# Redesigning a minibinder against YusO

The target is the putative HTH-type transcriptional regulator YusO from Priestia.

Target sequence: MDPLIFGEEIQRISISLNKKVMTNVKSLLQHYRITPFQYHILLIVERARTMPVTKVADEMKASPSVITASITRLYELNLVERYHSKEDRRKVMVELTSKGKQVIQAAEKDMQQRVEKLFACYKEEEQQQFLTLCRQLDEHVT

Starting binder sequence: SERYAKMVLFAAFFYLFSLLNVFFARRALESGSGDREELRAALRQAERKANFARYILEYFIRRVREEEEEEEQ

Co-folded model of the target and the binder:
Amino acid sequence: MDPLIFGEEIQRISISLNKKVMTNVKSLLQHYRITPFQYHILLIVERARTMPVTKVADEMKASPSVITASITRLYELNLVERYHSKEDRRKVMVELTSKGKQVIQAAEKDMQQRVEKLFACYKEEEQQQFLTLCRQLDEHVT
Amino acid sequence: SERYAKMVLFAAFFYLFSLLNVFFARRALESGSGDREELRAALRQAERKANFARYILEYFIRRVREEEEEEEQ
């Protein structure tokens, strides 16, 4: 295969597949009335247990005003709580509610179901071959 | 388990292609063709999507580890 044609196909596929995955995630999250951006915030906070809103903005690489608006929306949905840090009252801390944790767990199960349907079109052997090719590529790069 | 392995594989695939999108967006900005502010915004969006994919991948890797620990008890 011509290396230029191969490179153009990989670029085309990566853009198309990424868009399709994001569309599917968006569709799944509509059930929980949140956007992928808001779900991303939930994942960041879940991993940290509690963290300053400014650190969420840093991790999202987004403006503080955009993050504050998104956290306010999540608070209105009862998915997060906000409080002032006892160590530094200028810091607004954010953490998940039990409902917020339940949304993450439910979305996990919905994603698993969708991924199982996706891989149903491939034989077990083809799934293993894909992993093998990925591992070989990783091992090639020193 | 096999179910979690498929999730990790899918999330890794999603992350890999999101990193390729960052690479292409960065190259477009460096080439200087087009509106630089639009290209910078596209790069930032690609970077945010890659970070999102990373969080999904890491979440499922952690779930695999937690499930393995629970099954050993």

Nothing here is measured in the laboratory: all structures and effects on binding are computational predictions.

## The first helix and its neighbours

Round 1 puts tyrosine in place of the binder's Met7 and alanine in place of its Lys49. Met7, on the first helix, packs against the target's Met111, Gln112 and Val115, while Lys49, on the second, rests on target Met22. Predicted affinity falls sharply, and the starting design remains the running best. No reliable bound structure emerges. A rigid ring may fit poorly where flexible methionine lies, but either swap could be responsible.

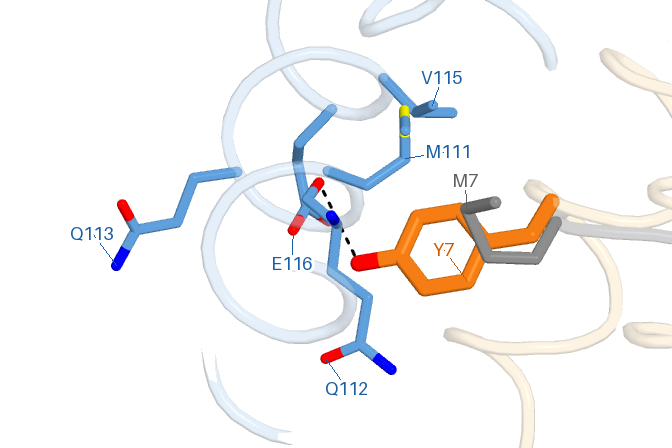
Tyrosine in place of binder Met7, near target Met111, Gln112 and Val115, with the old side chain gray, the new one orange and target residues blue. In every panel, a dashed line is a polar contact in that particular model; a bond that most other predictions lack is treated as absent in the text.

Round 2 tries tryptophan in place of Arg3 and tyrosine in place of Phe13, first-helix residues that touch the target's Gln112 and Phe130 respectively. The result is a poorer predicted binder and is set aside. Both rings reach further: Trp3 adds target Glu108, and Tyr13 adds target Phe119 and Tyr122. Binder Arg48 loses two of its partners elsewhere, but the contacts offer no clear explanation.

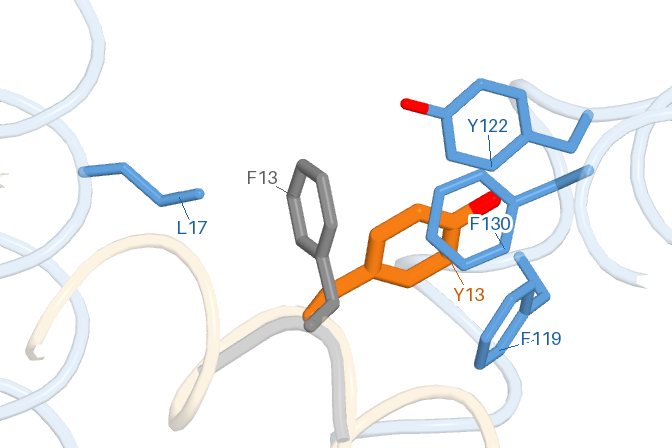
Tyrosine in place of binder Phe13, with target Phe119, Tyr122 and Phe130.

In round 3 the binder gets leucine in place of Phe10 and lysine in place of Phe60. Phe10 sits among the target's Val21, Val115, Leu118 and Phe119; Phe60, on the second helix, lies against target Glu108 and Met111. Predicted binding is greatly reduced, and neither swap is kept. The complex cannot be modelled with confidence. Losing two large hydrophobic rings at once probably leaves too little to hold the helices on the target.

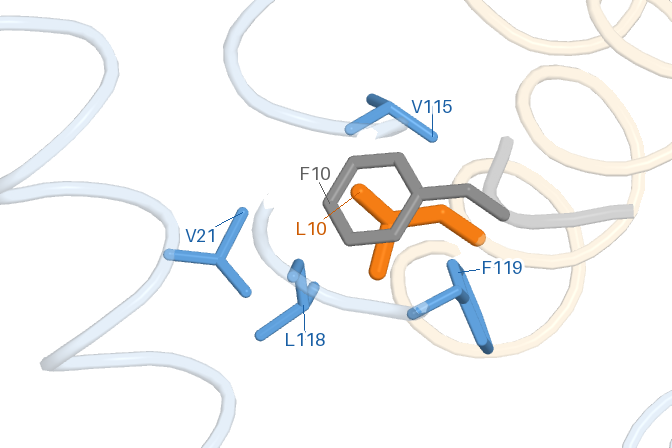
Leucine in place of binder Phe10, with target Val21, Val115, Leu118 and Phe119.

## The Arg47 patch and the Gln11–Met22 helix

Round 4 brings glutamine in place of Lys6 and glutamate in place of Tyr55. Binder Lys6 forms a salt bridge with target Glu116. Tyr55, on the binder's second helix, packs on the target's His40, Leu43 and Ile44, and both touches and hydrogen-bonds to its Arg47 and Glu59. Predicted binding is essentially unchanged, so the starting design stays. Gln6 gives up the salt bridge and leans on target Phe119. Glu55 still meets His40, Leu43 and Ile44 and pairs with Arg47, though it lies near the like-charged Glu59. Gains and losses may cancel.

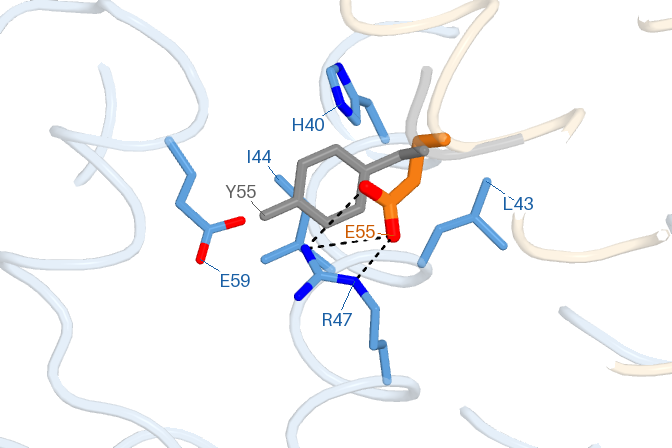
Glutamate in place of binder Tyr55, with target His40, Leu43, Ile44, Arg47 and Glu59.

Round 5 tests leucine in place of Phe14, a first-helix residue packed on target Val21 and Met22, and histidine in place of Arg63, which forms a salt bridge from the second helix to target Glu108. This design is far inferior by the score and is dropped. It has no dependable bound position. Leucine covers less surface than phenylalanine, and histidine is short and mostly uncharged, so both contacts plausibly suffer.

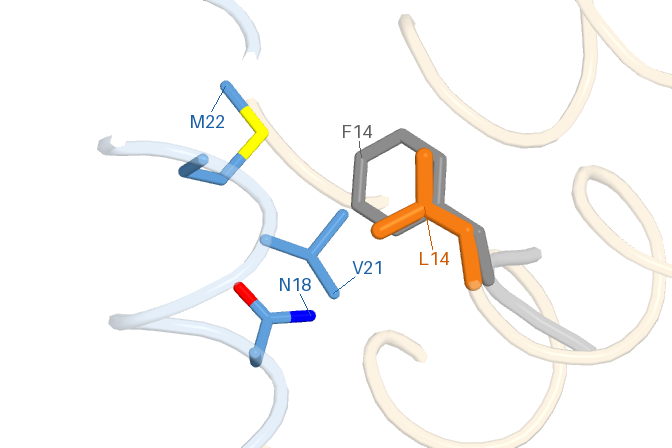
Leucine in place of binder Phe14, with target Asn18, Val21 and Met22.

Round 6 stays on the first helix, with leucine in place of Ser18, which only grazes target Asn18, and tyrosine in place of Phe24, which rests on target Gln11. Predicted affinity falls, and the pair is discarded. Leu18 now packs on Asn18, and Tyr24 adds a hydrogen bond to the backbone of target Gly7. However, binder Asn21 loses its hold on target Ile15 and the backbone of target Ser14, so the added bulk may shift this part of the helix.

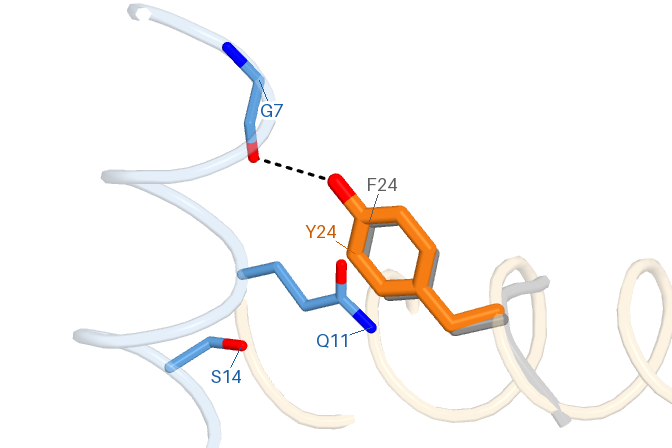
Tyrosine in place of binder Phe24, with target Gly7, Gln11 and Ser14.

Round 7 combines asparagine in place of Lys49, the binder residue on target Met22, with glutamate in place of Tyr55, the one spanning target His40, Arg47 and their neighbours. Predicted binding is improved, and this becomes the running best. Asn49 still touches Met22, Glu55 again forms a salt bridge with Arg47, and binder Leu16 gains a contact with target Phe130. The charge pair may help, perhaps showing through now that Lys6 keeps its own salt bridge, but neither swap is tested alone.

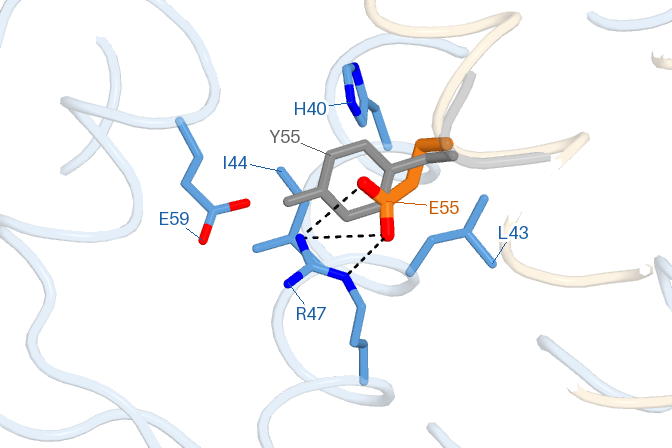
Glutamate in place of binder Tyr55, beside target His40, Arg47 and Glu59.

## Around Tyr39 and Glu108

Round 8 sets methionine in place of Phe52 and proline in place of Tyr59, both on the second helix. Phe52 nestles among the target's Met22, Val25, Pro36, Tyr39 and His40. Tyr59 packs on target Leu43, Ile104 and Glu108 and hydrogen-bonds to the last. The pair is expected to hurt badly and goes no further. No trustworthy complex is obtained. Proline lacks the backbone hydrogen that a helix needs and may distort it, while methionine may not fill the space left by a ring.

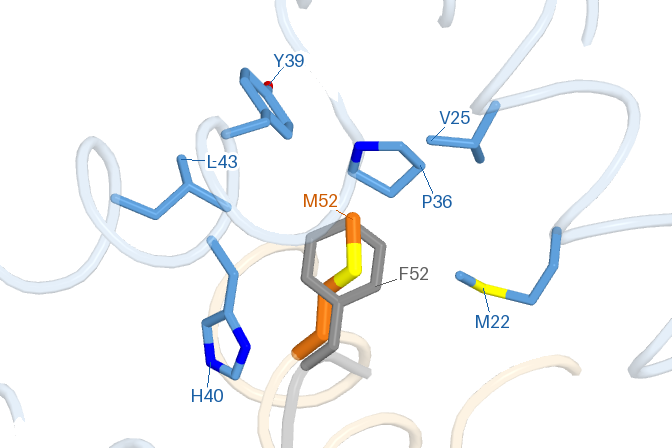
Methionine in place of binder Phe52, with target Met22, Val25, Pro36, Tyr39 and His40.

Round 9 has leucine in place of Tyr4, which hydrogen-bonds to target Glu108, and tyrosine in place of Arg62, which pairs with target Glu46 while lying against the like-charged Arg47. Predicted affinity holds about level, leaving the running best as it is. Leu4 hardly reaches the target. Tyr62 packs on Arg47 and hydrogen-bonds to target Arg49, and binder Glu58 picks up a salt bridge to Arg47. These new contacts may offset the lost ones.

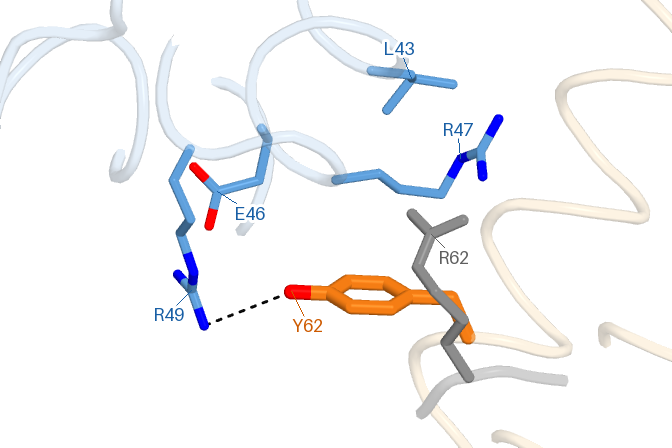
Tyrosine in place of binder Arg62, with target Glu46, Arg47 and Arg49.

Round 10 returns to tyrosine in place of Met7, which lies on target Met111, Gln112 and Val115, this time with aspartate in place of Asn49, next to target Met22. The design is inferior by the score and is not retained. Asp49 keeps its contact. Tyr7 hydrogen-bonds to Gln112 but leaves Met111 and Val115, and the binder's Tyr4 and Tyr59 lose their hydrogen bonds to target Glu108. Together with round 1, this suggests that methionine suits the hydrophobic spot better than tyrosine.

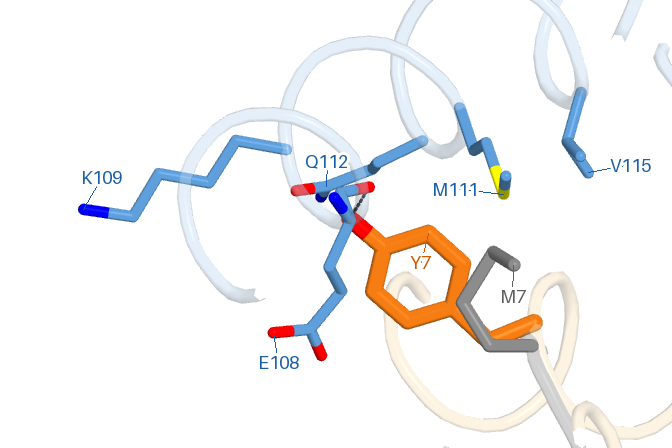
Tyrosine in place of binder Met7, with target Glu108, Met111, Gln112 and Val115.

## Near Val21, Met22 and Glu116

Round 11 introduces isoleucine in place of Phe14, which covers target Val21 and Met22, and leucine in place of Phe60, which lies on target Glu108. Predicted binding is reduced, so both phenylalanines stay. Ile14 touches target Leu17 and Val21 but misses Met22, Leu60 scarcely meets Glu108, and binder Phe10 slips off Val21. Hydrophobic character alone seems insufficient without the reach of the rings.

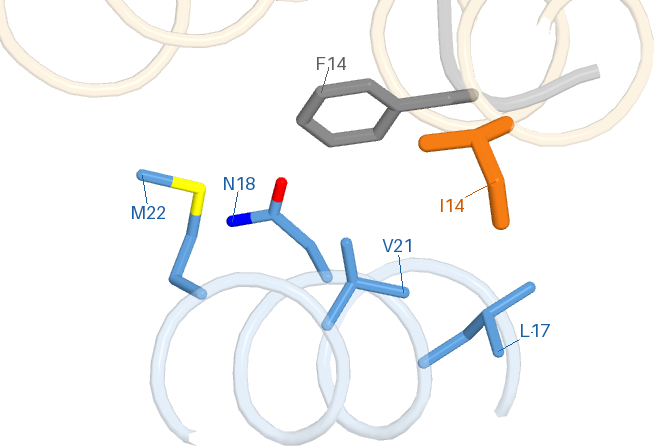
Isoleucine in place of binder Phe14, with target Leu17, Val21 and Met22.

Round 12 adds two acids: aspartate in place of Arg3, now only brushing target Gln112 and Glu116, and glutamate in place of Asn49, on target Met22. The swaps are expected to make little difference and are not adopted. Asp3 sits near the like-charged Glu116, while Glu49 keeps Met22 and hydrogen-bonds to target Asn18. Either both positions are tolerant or the small effects balance.

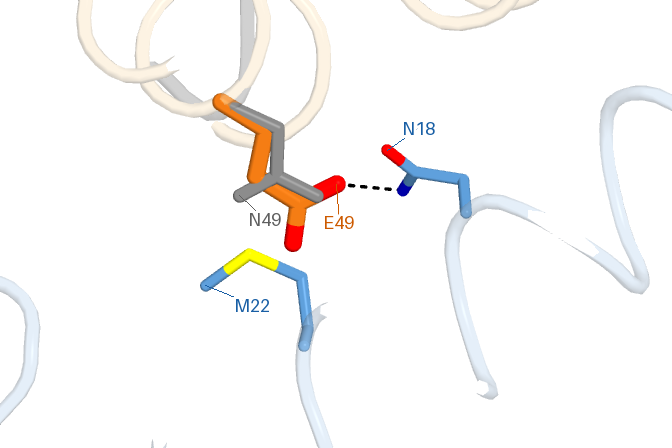
Glutamate in place of binder Asn49, with target Asn18 and Met22.

Round 13 uses histidine in place of Phe14 and glutamine in place of Phe17. The first of these binder rings contacts target Val21 and Met22, the second target Ile13, Ser14 and Leu17. The result is a much poorer predicted binder, and the running best stands. His14 retains only Val21. Gln17 touches Leu17 and makes a backbone hydrogen bond to Ser14, but loses Ile13. Polar side chains probably cover this largely hydrophobic stretch poorly.

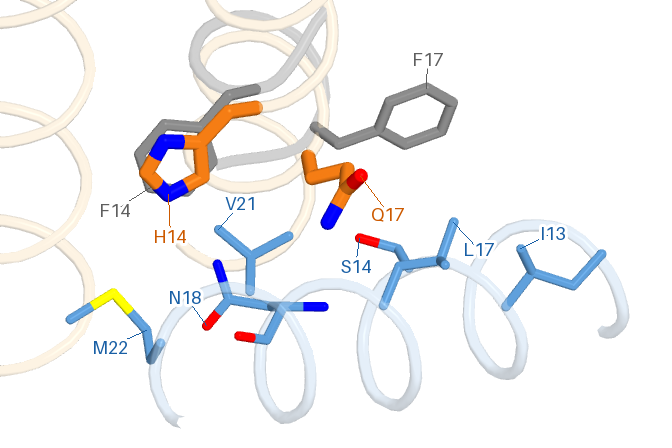
Histidine in place of binder Phe14 and glutamine in place of Phe17, with target Ile13, Ser14, Leu17, Val21 and Met22.

Round 14 pairs methionine in place of Lys6, the salt-bridge partner of target Glu116, with arginine in place of Phe60, beside target Glu108. Predicted affinity drops, and the design is left behind. Met6 moves onto target Phe119, Arg60 forms a salt bridge with Glu108, and binder Arg3 takes over Glu116. Yet binder Phe10 loses target Val21, and Tyr4 its hydrogen bond to Glu108. Since round 4 tolerates the loss of Lys6, removing the Phe60 ring is the likelier cause.

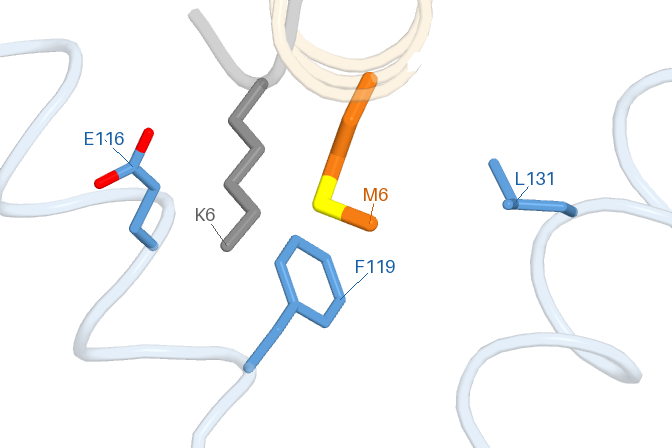
Methionine in place of binder Lys6, with target Glu116 and Phe119.

## From the Lys61 loop to Phe130

Round 15 places methionine in place of Tyr4, which packs on and hydrogen-bonds to target Glu108, and arginine in place of Asn51, a second-helix residue only just touching target His40, Glu59 and Lys61. Predicted affinity rises, and both swaps join the running best. Met4 makes little contact. Arg51 hydrogen-bonds to the backbone of target Met60 and packs along Lys61 in the adjoining loop. Its longer reach is a plausible source of the gain, though the two swaps cannot be separated.

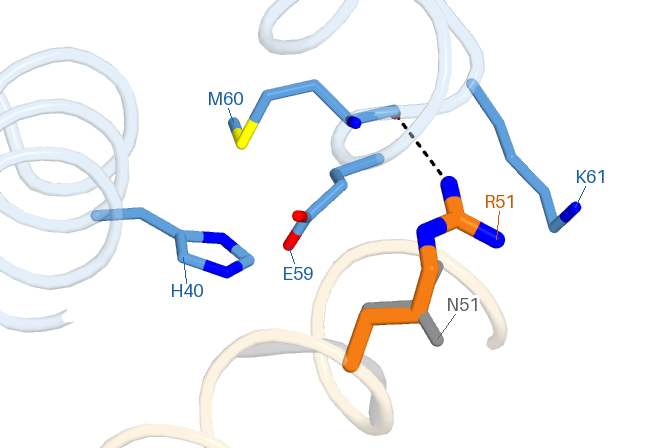
Arginine in place of binder Asn51, with target His40, Glu59, Met60 and Lys61.

Round 16 takes methionine in place of Glu55, the partner of target Arg47, and tyrosine in place of Phe60, which here touches target Glu108 and Met111. Predicted binding is strongly reduced, and neither is carried forward. Met55 packs on target His40, Leu43, Ile44 and Arg47 but cannot form a salt bridge, and Tyr60 loses Met111. Position 55 does reasonably with uncharged tyrosine, so charge alone is an unlikely explanation; the loss of a polar partner for Arg47, or the new hydroxyl at 60, may matter.

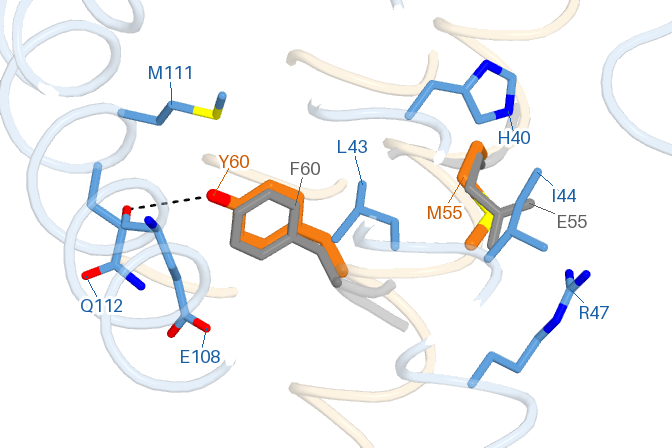
Methionine in place of binder Glu55 and tyrosine in place of Phe60, with target His40, Arg47, Glu108 and Met111.

Round 17 tries phenylalanine in place of Leu9, which packs on target Phe119 and Gln127, and lysine in place of Asn49, on target Met22. Predicted binding is about the same, and the running best is kept. Phe9 trades Gln127 for target Phe130, Lys49 still meets Met22, and binder Asn21 regains hydrogen bonds to target Ser14. Position 49 again appears to accept varied polar side chains.

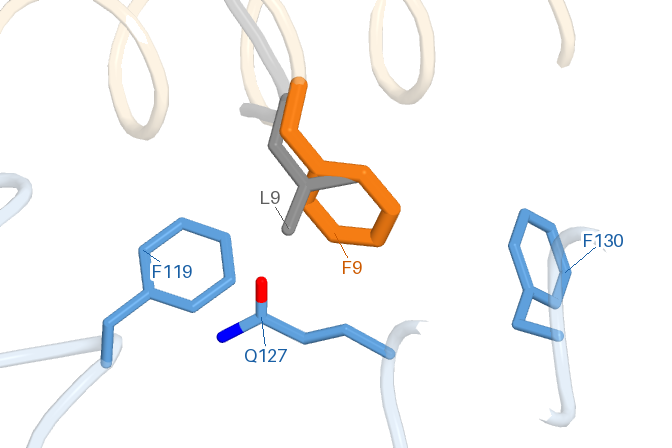
Phenylalanine in place of binder Leu9, with target Phe119, Gln127 and Phe130.

## What the target wants

The best design overall comes from round 15. It carries Met4, Asn49, Arg51 and Glu55, has a confidently modelled interface, and is a better predicted binder than the start.

Final binder sequence: SERMAKMVLFAAFFYLFSLLNVFFARRALESGSGDREELRAALRQAERNARFAREILEYFIRRVREEEEEEEQ

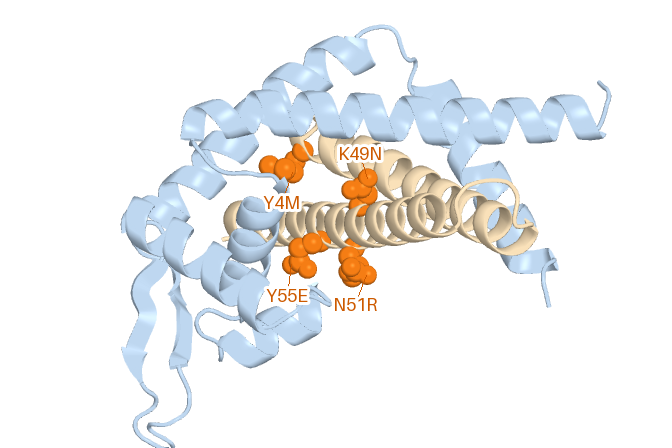
The final complex, with the target pale blue, the binder pale orange and the side chains that differ from the start as orange spheres.

Because the swaps come in pairs, lessons about single positions are inferences. The predictions favor a large hydrophobic face on the binder's first helix: flexible Met7 against target Met111 and Val115, Phe10 among target Val21, Val115, Leu118 and Phe119, Phe14 over target Val21 and Met22, and Phe17 against target Ile13 and Leu17. On the second helix they favor the rings of Phe52, Tyr59 and Phe60.

Around this core they favor polar side chains that reach a partner: binder Glu55 to target Arg47, Arg51 to the backbone of target Met60, and Arg63 to target Glu108. Binder positions 3, 4, 9, 49 and 62 appear more forgiving.

The predictions argue against smaller or more polar replacements for the core phenylalanines, tyrosine at position 7 and proline within the second helix. An extra hydrogen bond or salt bridge is not expected to help when it costs hydrophobic packing.